# Mutating an antibody Fv against a Leptomonas DUF306 protein

The target is a DUF306 domain-containing protein from Leptomonas.

Target sequence: MSGGPVSLVGQYKLIRVNGKAPETPAPVVLRLEAAPDNANKLRLHVKVANSMNGVVSIEDGKLKGPLMSTRMMGTPAQMTVEHILGSDLMEGVAYTLEDKVLKMTGKTGSLEWAAE

Starting Fv, numbered sequentially along each chain: VH: QVQLQQSDAELVKPGASVKISCKASGYIFTDYQIHWAKQKPEQGLEWIGYIDADNGDTKYNEKFKGKATLTADKSSSTAYMQLNSLTSEDSAVYFCKRDPFFHWGQGTTLTVSS VL: DIQMTQSPASLSVSVGETVTITCRASENIKNDLAWYQQKQGKSPQLLVYAAKYLDDGVPSRFSGSGSGTQYSLKINSLQSEDFGSYYCQHYNTSPYTFGGGTRLEIK

Predicted complex (target, then binder):
Amino acid sequence: MSGGPVSLVGQYKLIRVNGKAPETPAPVVLRLEAAPDNANKLRLHVKVANSMNGVVSIEDGKLKGPLMSTRMMGTPAQMTVEHILGSDLMEGVAYTLEDKVLKMTGKTGSLEWAAE
Amino acid sequence: QVQLQQSDAELVKPGASVKISCKASGYIFTDYQIHWAKQKPEQGLEWIGYIDADNGDTKYNEKFKGKATLTADKSSSTAYMQLNSLTSEDSAVYFCKRDPFFHWGQGTTLTVSS
Amino acid sequence: DIQMTQSPASLSVSVGETVTITCRASENIKNDLAWYQQKQGKSPQLLVYAAKYLDDGVPSRFSGSGSGTQYSLKINSLQSEDFGSYYCQHYNTSPYTFGGGTRLEIK
């Protein structure tokens, strides 16, 4: 892992949930943008069923931070993704970025994203 | 830059209707909800409702059902609020705001005067 | 509907003082609470979300705390640019009601 904040900025398409192809009804796209006031923070935006946004910190190979979310009910596949993003990310998810694949591993599950 | 540009101030007579616009730029319009709020100087802020810009779903504060109608036009990235059967109690500044992360429009002043 | 009771309604304070504003929810809102600052004639600006997390660019002299039905915004060592109005808002279940506001004025 690079261990730095530098290379995570970008747009990512969800390609795996818990090691399997996503069953979400529409593609899921994650955006990570630089936070102007701190090089170790990123603004995160993702629309699953709900629009989810927050500021996440990059520390010791983990992404960590709470997301603010709208309150819509989605499909079971969408709710699984949102649980990882809403709950596991709050506690911290381990990440790797290799060969344009961002992998996030949390307490209850994992997500893999192809960088675009 | 995220921007929500609202339409100009309105001066209208009681009984009329008005449609306030909120044009979004600098982000993917369909990824967010647009919320609306009313502010009178002596009464603070009141939440009116939201529209999901993707599917058009709305939710209203019961106080504003029948008064406000929320719509969105994906092609122009613009949300609208129509206010009907205006009375002096509707005179206020109205804000749109993007949810979550609450970027706000600049506000639209509505004055209802006989 | 969840009611938000914000206090105090107004404060007259000097630069350098520490201020605490409170919001009480009529039901558990599970930390789904935002704090806003509004300058005269301007739109509100987000300060705190999820009860305690500062929005990007917000000075560290601001802090949010609380859980359940009791929430607070604290401003340490108040600066001249901090005068204005402050509002809480919950976003737990609709309607997403605001507190009544706190006007913070120079003494």
């Amino acid at each position: 892992m690079s261990g730095g904040p530098v290379s995570l900025v970008g747009q990512y398409k969800l390609i795996r949930v818990n090691g399997k192809a996503p069953e979400t009804p529409a593609p899921v796209v994650l955006r990570l943008e630089a936070a102007p006031d701190n090089a170790n923070k990123l603004r995160l935006h993702v629309k699953v069923a709900n629009s989810m946004n927050g500021v996440v910190s990059i520390e010791d190979g983990k992404l960590k931070g709470p997301l603010m979310s709208t309150r819509m009910m989605g499909t079971p596949a969408q709710m699984t993704v949102e649980h990882i993003l809403g709950s596991d990310l709050m506690e911290g998810v381990a990440y790797t970025l290799e060969d344009k694949v961002l992998k996030m591993t949390g307490k209850t599950g994992s997500l893999e994203w192809a960088a675009e | 830059q995220v921007q929500l540009q609202q339409s100009d101030a309105e001066l209208v007579k009681p009984g009329a209707s008005v449609k306030i616009s909120c044009k979004a730029s600098g982000y993917i319009f369909t990824d967010y909800q647009i919320h609306w709020a009313k502010q009178k100087p002596e009464q603070g802020l009141e939440w009116i409702g939201y529209i999901d810009a993707d599917n058009g779903d709305t939710k209203y504060n019961e106080k504003f059902k029948g008064k406000a109608t929320l719509t969105a036009d994906k092609s122009s990235s613009t949300a609208y609020m129509q206010l009907n059967s205006l009375t002096s109690e509707d005179s206020a500044v109205y804000f749109c705001k993007r949810d979550p992360f609450f970027h706000w429009g600049q506000g639209t002043t509505l004055t209802v005067s006989s | 509907d969840i009611q938000m009771t914000q206090s105090p309604a107004s404060l007259s304070v000097s630069v350098g003082e520490t201020v605490t504003i409170t919001c009480r929810a009529s039901e558990n809102i599970k930390n789904d609470l935002a704090w806003y600052q509004q300058k005269q004639g301007k739109s509100p600006q987000l300060l705190v979300y999820a009860a305690k997390y500062l929005d990007d660019g917000v000075p560290s002299r601001f802090s949010g705390s609380g859980s359940g039905t009791q929430y607070s915004l604290k401003i340490n060592s108040l600066q001249s640019e901090d005068f204005g109005s402050y509002y809480c808002q919950h976003y737990n279940t609709s309607p997403y009601t605001f507190g009544g506001g706190t006007r913070l004025e120079i003494k």

All structures and binding effects here are computed rather than measured, and they may be mistaken.

## 1. VH D31S

VH D31S is predicted to impair binding severely. In CDR-H1, Asp31 only grazes target His45, Lys47 and Ser51, yet with serine the complex cannot be modelled reliably. Those light contacts understate the effect; the negative charge near Lys47 may be what matters.

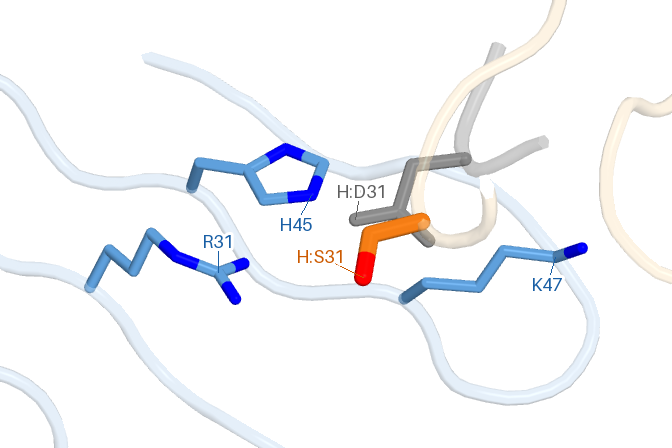
VH D31S near target Arg31, His45 and Lys47, with the old side chain gray, the new one orange and target residues blue. Dashes in these pictures mark polar contacts in a single prediction; some don't hold up in repeat predictions, and the text doesn't count them.

## 2. VH Y32H + Q33S + F101N

This triple mutation is predicted to impair binding. In the parent sequence, VH Tyr32 rests on target His45, VH Gln33 brushes Met72, and VH Phe101 in CDR-H3 lies against Arg43, Asn53 and Gly54. All three replacements are smaller, so lost packing is plausible, but the variant's placement is uncertain.

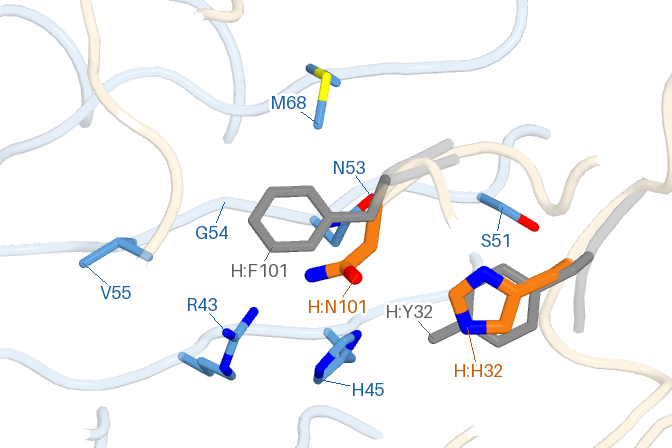
VH F101N and Y32H with target Arg43, His45, Asn53 and Met68.

## 3. VL D55E

With VL D55E, predicted binding stays essentially level. Aspartate and glutamate at this CDR-L2 position both form a salt bridge with target Arg43, and the extra methylene brings no evident advantage. Asp55 stays.

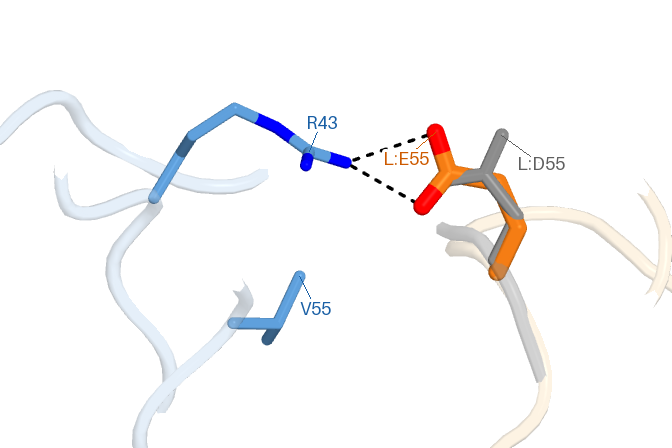
VL D55E beside target Arg43 and Val55.

## 4. VH Y32F + D99P

Together, VH Y32F + D99P are predicted to impair binding greatly. Tyr32, on target His45, loses its hydroxyl, while Asp99, at the edge of target Thr70, loses its charge. Proline could also distort CDR-H3, but no dependable model emerges to distinguish these causes.

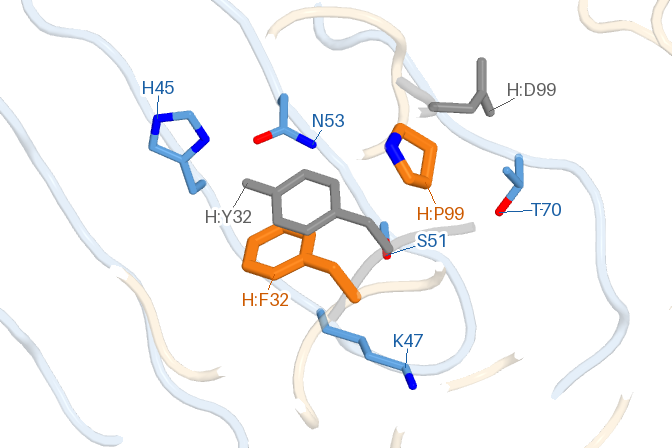
VH Y32F and D99P with target His45, Asn53 and Thr70.

## 5. VL Y53F

VL Y53F makes no appreciable difference to predicted binding. Either ring sits against target Pro66, suggesting that this CDR-L2 contact does not need the hydroxyl. The parent sequence keeps tyrosine.

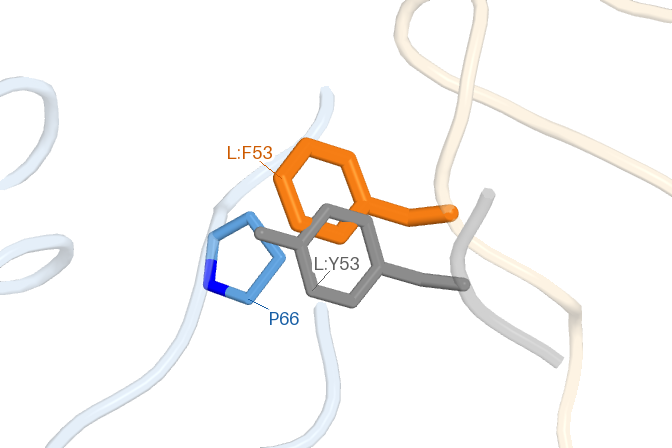
VL Y53F against target Pro66.

## 6. VH D31G + VL D56R

A large predicted loss of binding follows VH D31G + VL D56R. VL Asp56 touches target Ala35 and lies near the like-charged Asp37, so arginine might seem suitable, but the variant finds no convincing orientation. Removing VH Asp31 could be enough to explain this, as in variant 1.

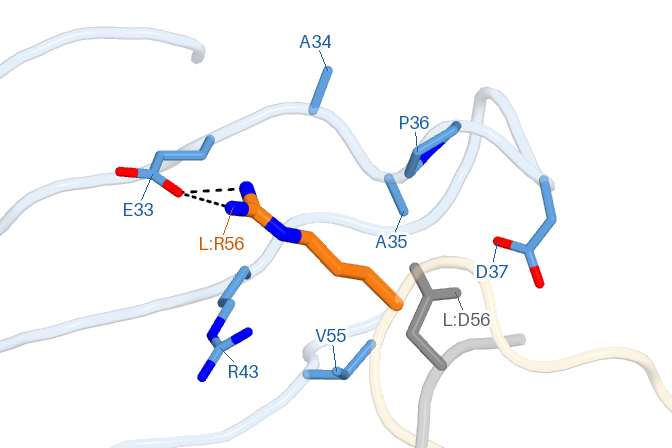
VL D56R near target Ala35, Asp37 and Arg43.

## 7. VH Y32W + VL Y49F

This pair is predicted to impair binding sharply. VH Tyr32 becomes bulkier beside target His45. Framework VL Tyr49, which covers target Gly54, Pro66 and Met68, loses the hydroxyl available for its hydrogen bond to the Val55 backbone. With the resulting complex uncertain, either could be responsible.

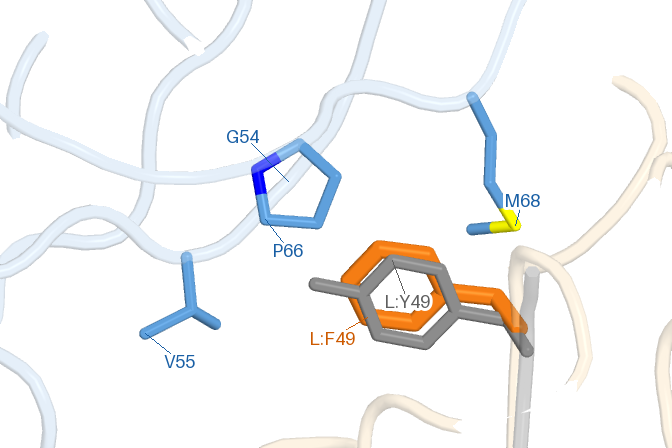
VL Y49F with target Gly54, Val55, Pro66 and Met68.

## 8. VL D32Y

On its own, VL D32Y is predicted to impair binding heavily, and it leaves no trustworthy arrangement of the complex. Asp32 in CDR-L1 forms a salt bridge with target Arg71. Tyrosine removes the charge and adds bulk, both possible problems beside this loop arginine.

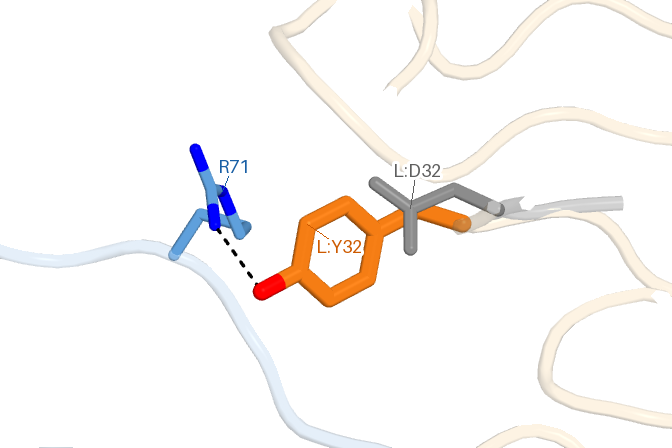
VL D32Y beside target Arg71.

## 9. VH I28L + F101Y + VL Y53L

These three mutations are predicted to impair binding substantially. They alter VH Ile28 on target Arg31, VH Phe101 on Arg43, Asn53 and Gly54, and VL Tyr53 on Pro66. Three packing surfaces change shape together, and the model is too uncertain to show which matters.

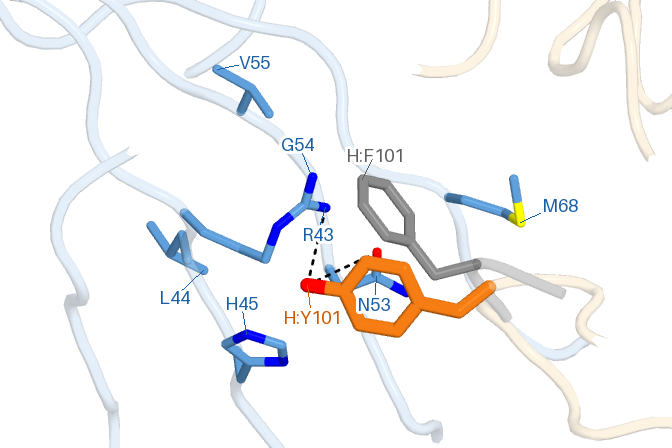
VH F101Y among target Arg43, His45, Asn53 and Gly54.

## 10. VH F101E

VH F101E is predicted to improve binding. Glutamate gives up the ring's packing on target Arg43 and Gly54 but stays against Asn53 and now hydrogen-bonds to it. An acid plausibly suits this polar strand surface, with Arg43 nearby, better than a hydrophobic ring does.

The light chain's contacts shift too. VL Tyr49 loses its hydrogen bond to target Val55 and VL Asp55 its salt bridge to Arg43, while VL Asp56 escapes the like charge of Asp37. This variant becomes the parent sequence.

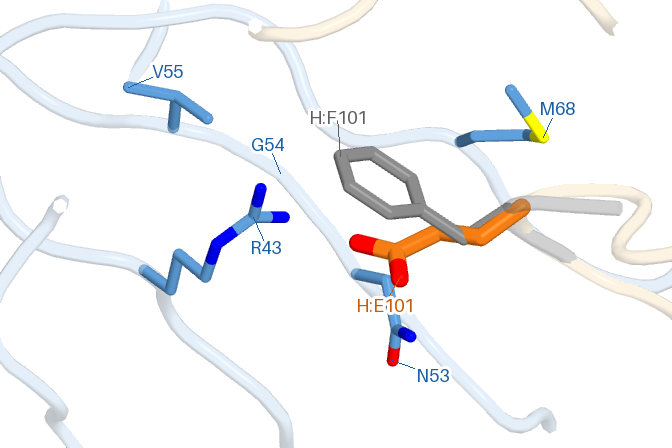
VH F101E with target Arg43, Asn53, Gly54 and Met68.

## 11. VH Y32H + E101S

VH Y32H + E101S is predicted to impair binding markedly. In the current parent sequence, Tyr32 packs against and hydrogen-bonds to target His45 and Asn53; histidine keeps only the His45 packing. Ser101 meets target Met68 instead of bonding to Asn53, and VH Asp31 loses its packing on Lys47. Dismantling the network around Asn53 is a likely cause.

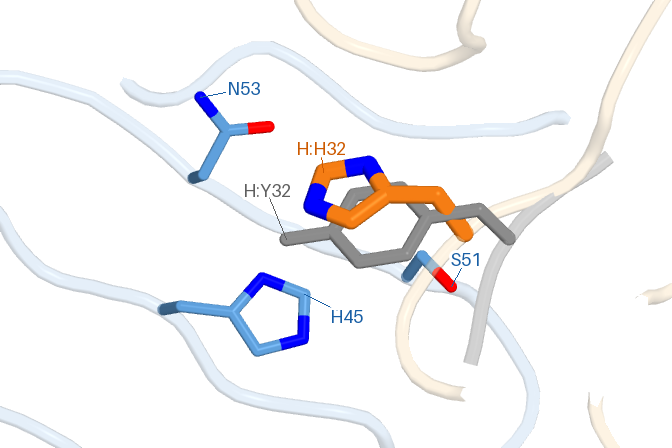
VH Y32H beside target His45, Ser51 and Asn53.

## 12. VH R98F + VL Y91H

Predicted binding falls steeply with VH R98F + VL Y91H, and the Fv has no well-defined position. VH Arg98 only skims target Asn53, as VL Tyr91 does Arg71, so direct contacts explain little. Arg98, at the base of CDR-H3, may support the loop's shape.

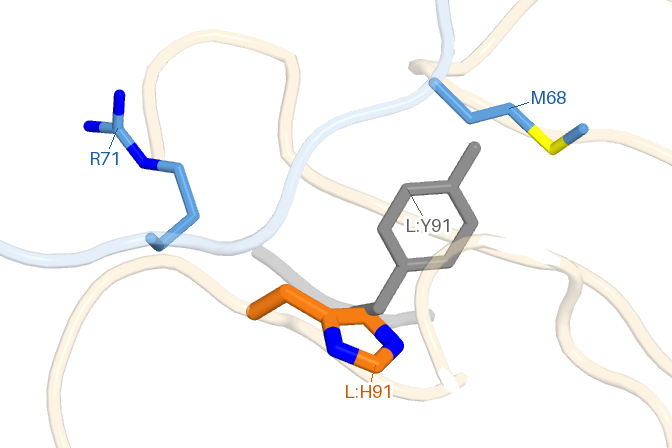
VL Y91H near target Met68 and Arg71.

## 13. VH D54E + VL Y91L

The combination VH D54E + VL Y91L is predicted to improve binding. In CDR-H2, either acid at position 54 pairs with target Lys47. In CDR-L3, leucine turns a glancing contact with target Arg71 into packing and a backbone hydrogen bond. The smaller side chain may let the arginine approach, though neither mutation is tested alone. Both are carried forward.

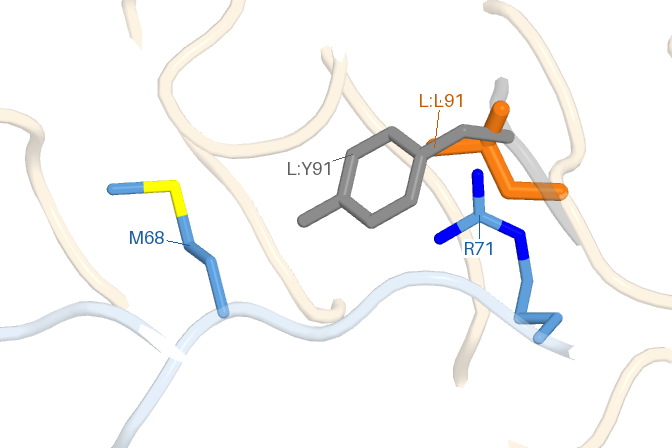
VL Y91L with target Met68 and Arg71.

## 14. VH D52Y

VH D52Y is predicted to impair binding. Asp52 in CDR-H2 has only marginal contact with target Met72, whereas tyrosine packs against it and hydrogen-bonds to Lys47; VH Tyr32 also gains packing on Ser51. These gains do not explain the result, but losing a negative charge near Lys47 might.

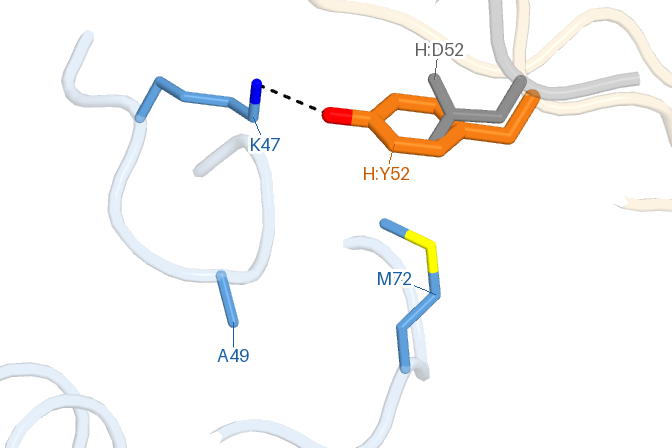
VH D52Y with target Lys47, Ala49 and Met72.

## 15. VH D52E + E54D + VL D55N

This set of three is predicted to improve binding. VH Glu52 forms a salt bridge with target Lys47 and packs against Met72, apparently combining useful reach with the charge that tyrosine lacks. VH position 54 returns to aspartate and keeps its own bridge to Lys47. VL position 55 just brushes target Met68 before and after.

Two acids now engage one lysine, a plausible source of the gain, though the mutations are not separated. All three enter the parent sequence.

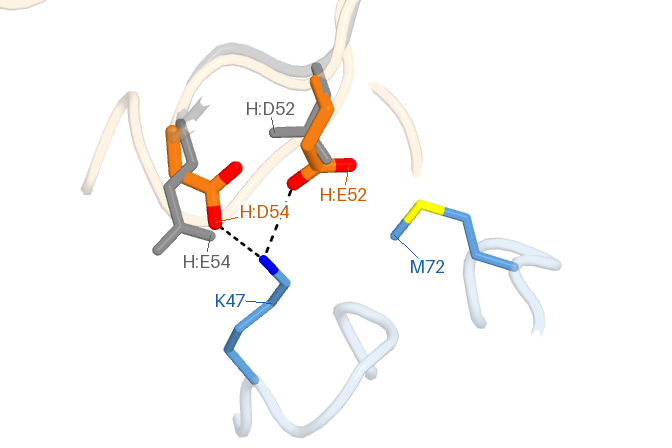
VH D52E and E54D around target Lys47 and Met72.

## 16. VH E52D + VL Y49G + L91S

Shortening these three side chains is predicted to impair binding drastically. VH Asp52 still pairs with target Lys47 but no longer packs on Met72. VL Gly49 scarcely reaches target Met68, and VL Ser91 loses the packing and backbone hydrogen bond to Arg71.

Target Arg71 trades its salt bridge with VH Asp99 for one with VL Asp32, and VH Glu101 loses its packing on Met68. Charge pairing apparently cannot make up for so much lost contact.

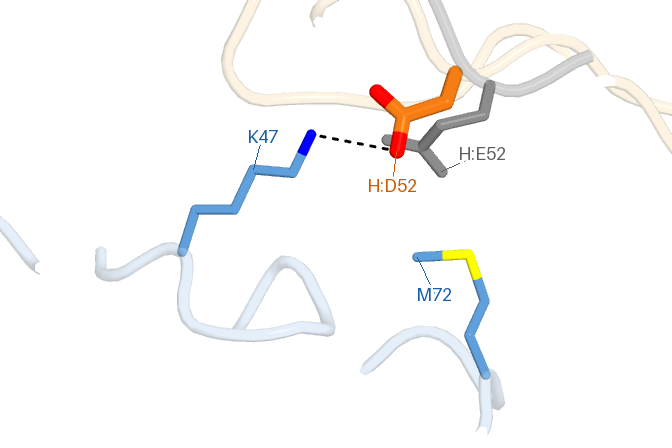
VH E52D beside target Lys47 and Met72.

## 17. VH T30F + VL Y49F + Y53R

For VH T30F + VL Y49F + Y53R, the prediction is impaired binding. VH position 30 remains at the fringe of target Lys47, VL Phe49 still covers Met68, and VL Arg53 still meets Pro66. VL Leu46 even gains packing on Met68. The contacts offer no clear explanation, although added positive charge may be unwelcome on this basic surface.

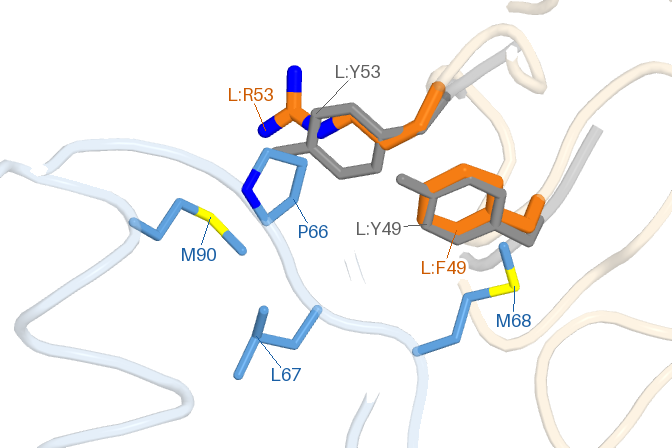
VL Y49F and Y53R near target Pro66, Leu67, Met68 and Met90.

## 18. VH I28L + Y32S + VL L91I

This variant is predicted to impair binding severely. VH Leu28 makes less contact with target Arg31, and VH Ser32 abandons His45 and Asn53, merely grazing Ser51. VL Ile91 packs against target Arg71 without the backbone hydrogen bond, and Arg71 again switches from VH Asp99 to VL Asp32. New packing by VL Leu46 on target Met68 and VL Tyr49 on Pro66 evidently does not compensate.

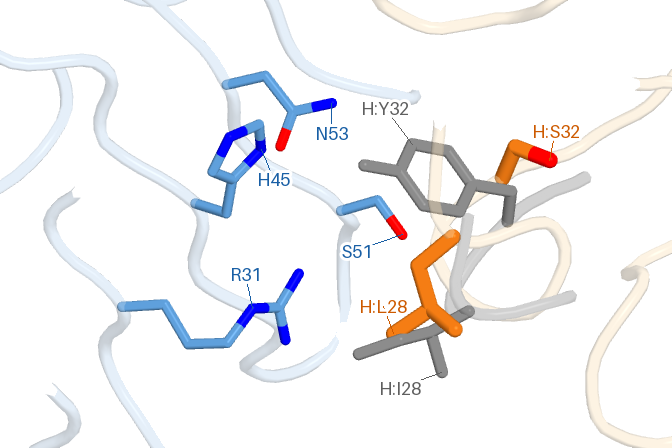
VH Y32S and I28L with target Arg31, His45, Ser51 and Asn53.

## The resulting design

The best design is variant 15, which differs from the start by VH D52E + F101E and VL D55N + Y91L. It is predicted to bind far better than the starting Fv, with a confidently modelled interface.

Final sequence: VH: QVQLQQSDAELVKPGASVKISCKASGYIFTDYQIHWAKQKPEQGLEWIGYIEADNGDTKYNEKFKGKATLTADKSSSTAYMQLNSLTSEDSAVYFCKRDPEFHWGQGTTLTVSS VL: DIQMTQSPASLSVSVGETVTITCRASENIKNDLAWYQQKQGKSPQLLVYAAKYLNDGVPSRFSGSGSGTQYSLKINSLQSEDFGSYYCQHLNTSPYTFGGGTRLEIK

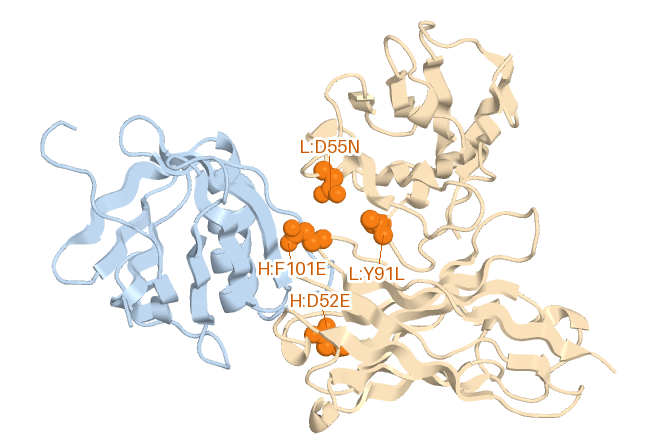
The whole final complex, with the target pale blue, the Fv pale orange and side chains that differ from the start as orange spheres.

## What this target wants from a binder

The predictions favor acids facing the target's basic residues. In the final model, VH Asp31 pairs with Arg31, VH Glu52 and Asp54 with Lys47, VH Glu101 and VL Asp56 with Arg43, and VH Asp99 with Arg71. Single mutations support acids at VH 31, 52 and 101. They also support VL Asp32, although its salt bridge is absent from the final model.

On the target's strands, His45 and Asn53 appear to want both packing and hydrogen bonds, supplied by VH Asp31, Tyr32 and Glu101. Every replacement of VH Tyr32 is predicted to impair binding, though always alongside other mutations. VH Ile28 adds nonpolar contact with target Arg31.

Along the target loop from Pro66 to Met72, the models favor close packing: an aromatic ring at VL 53 on Pro66, VL Tyr49 and VH Pro100 on Met68, VL Leu91 on Arg71, and VH Glu52 on Met72. The predictions argue against trimming these side chains or trading the key acids for neutral residues, even when the replacement adds contacts.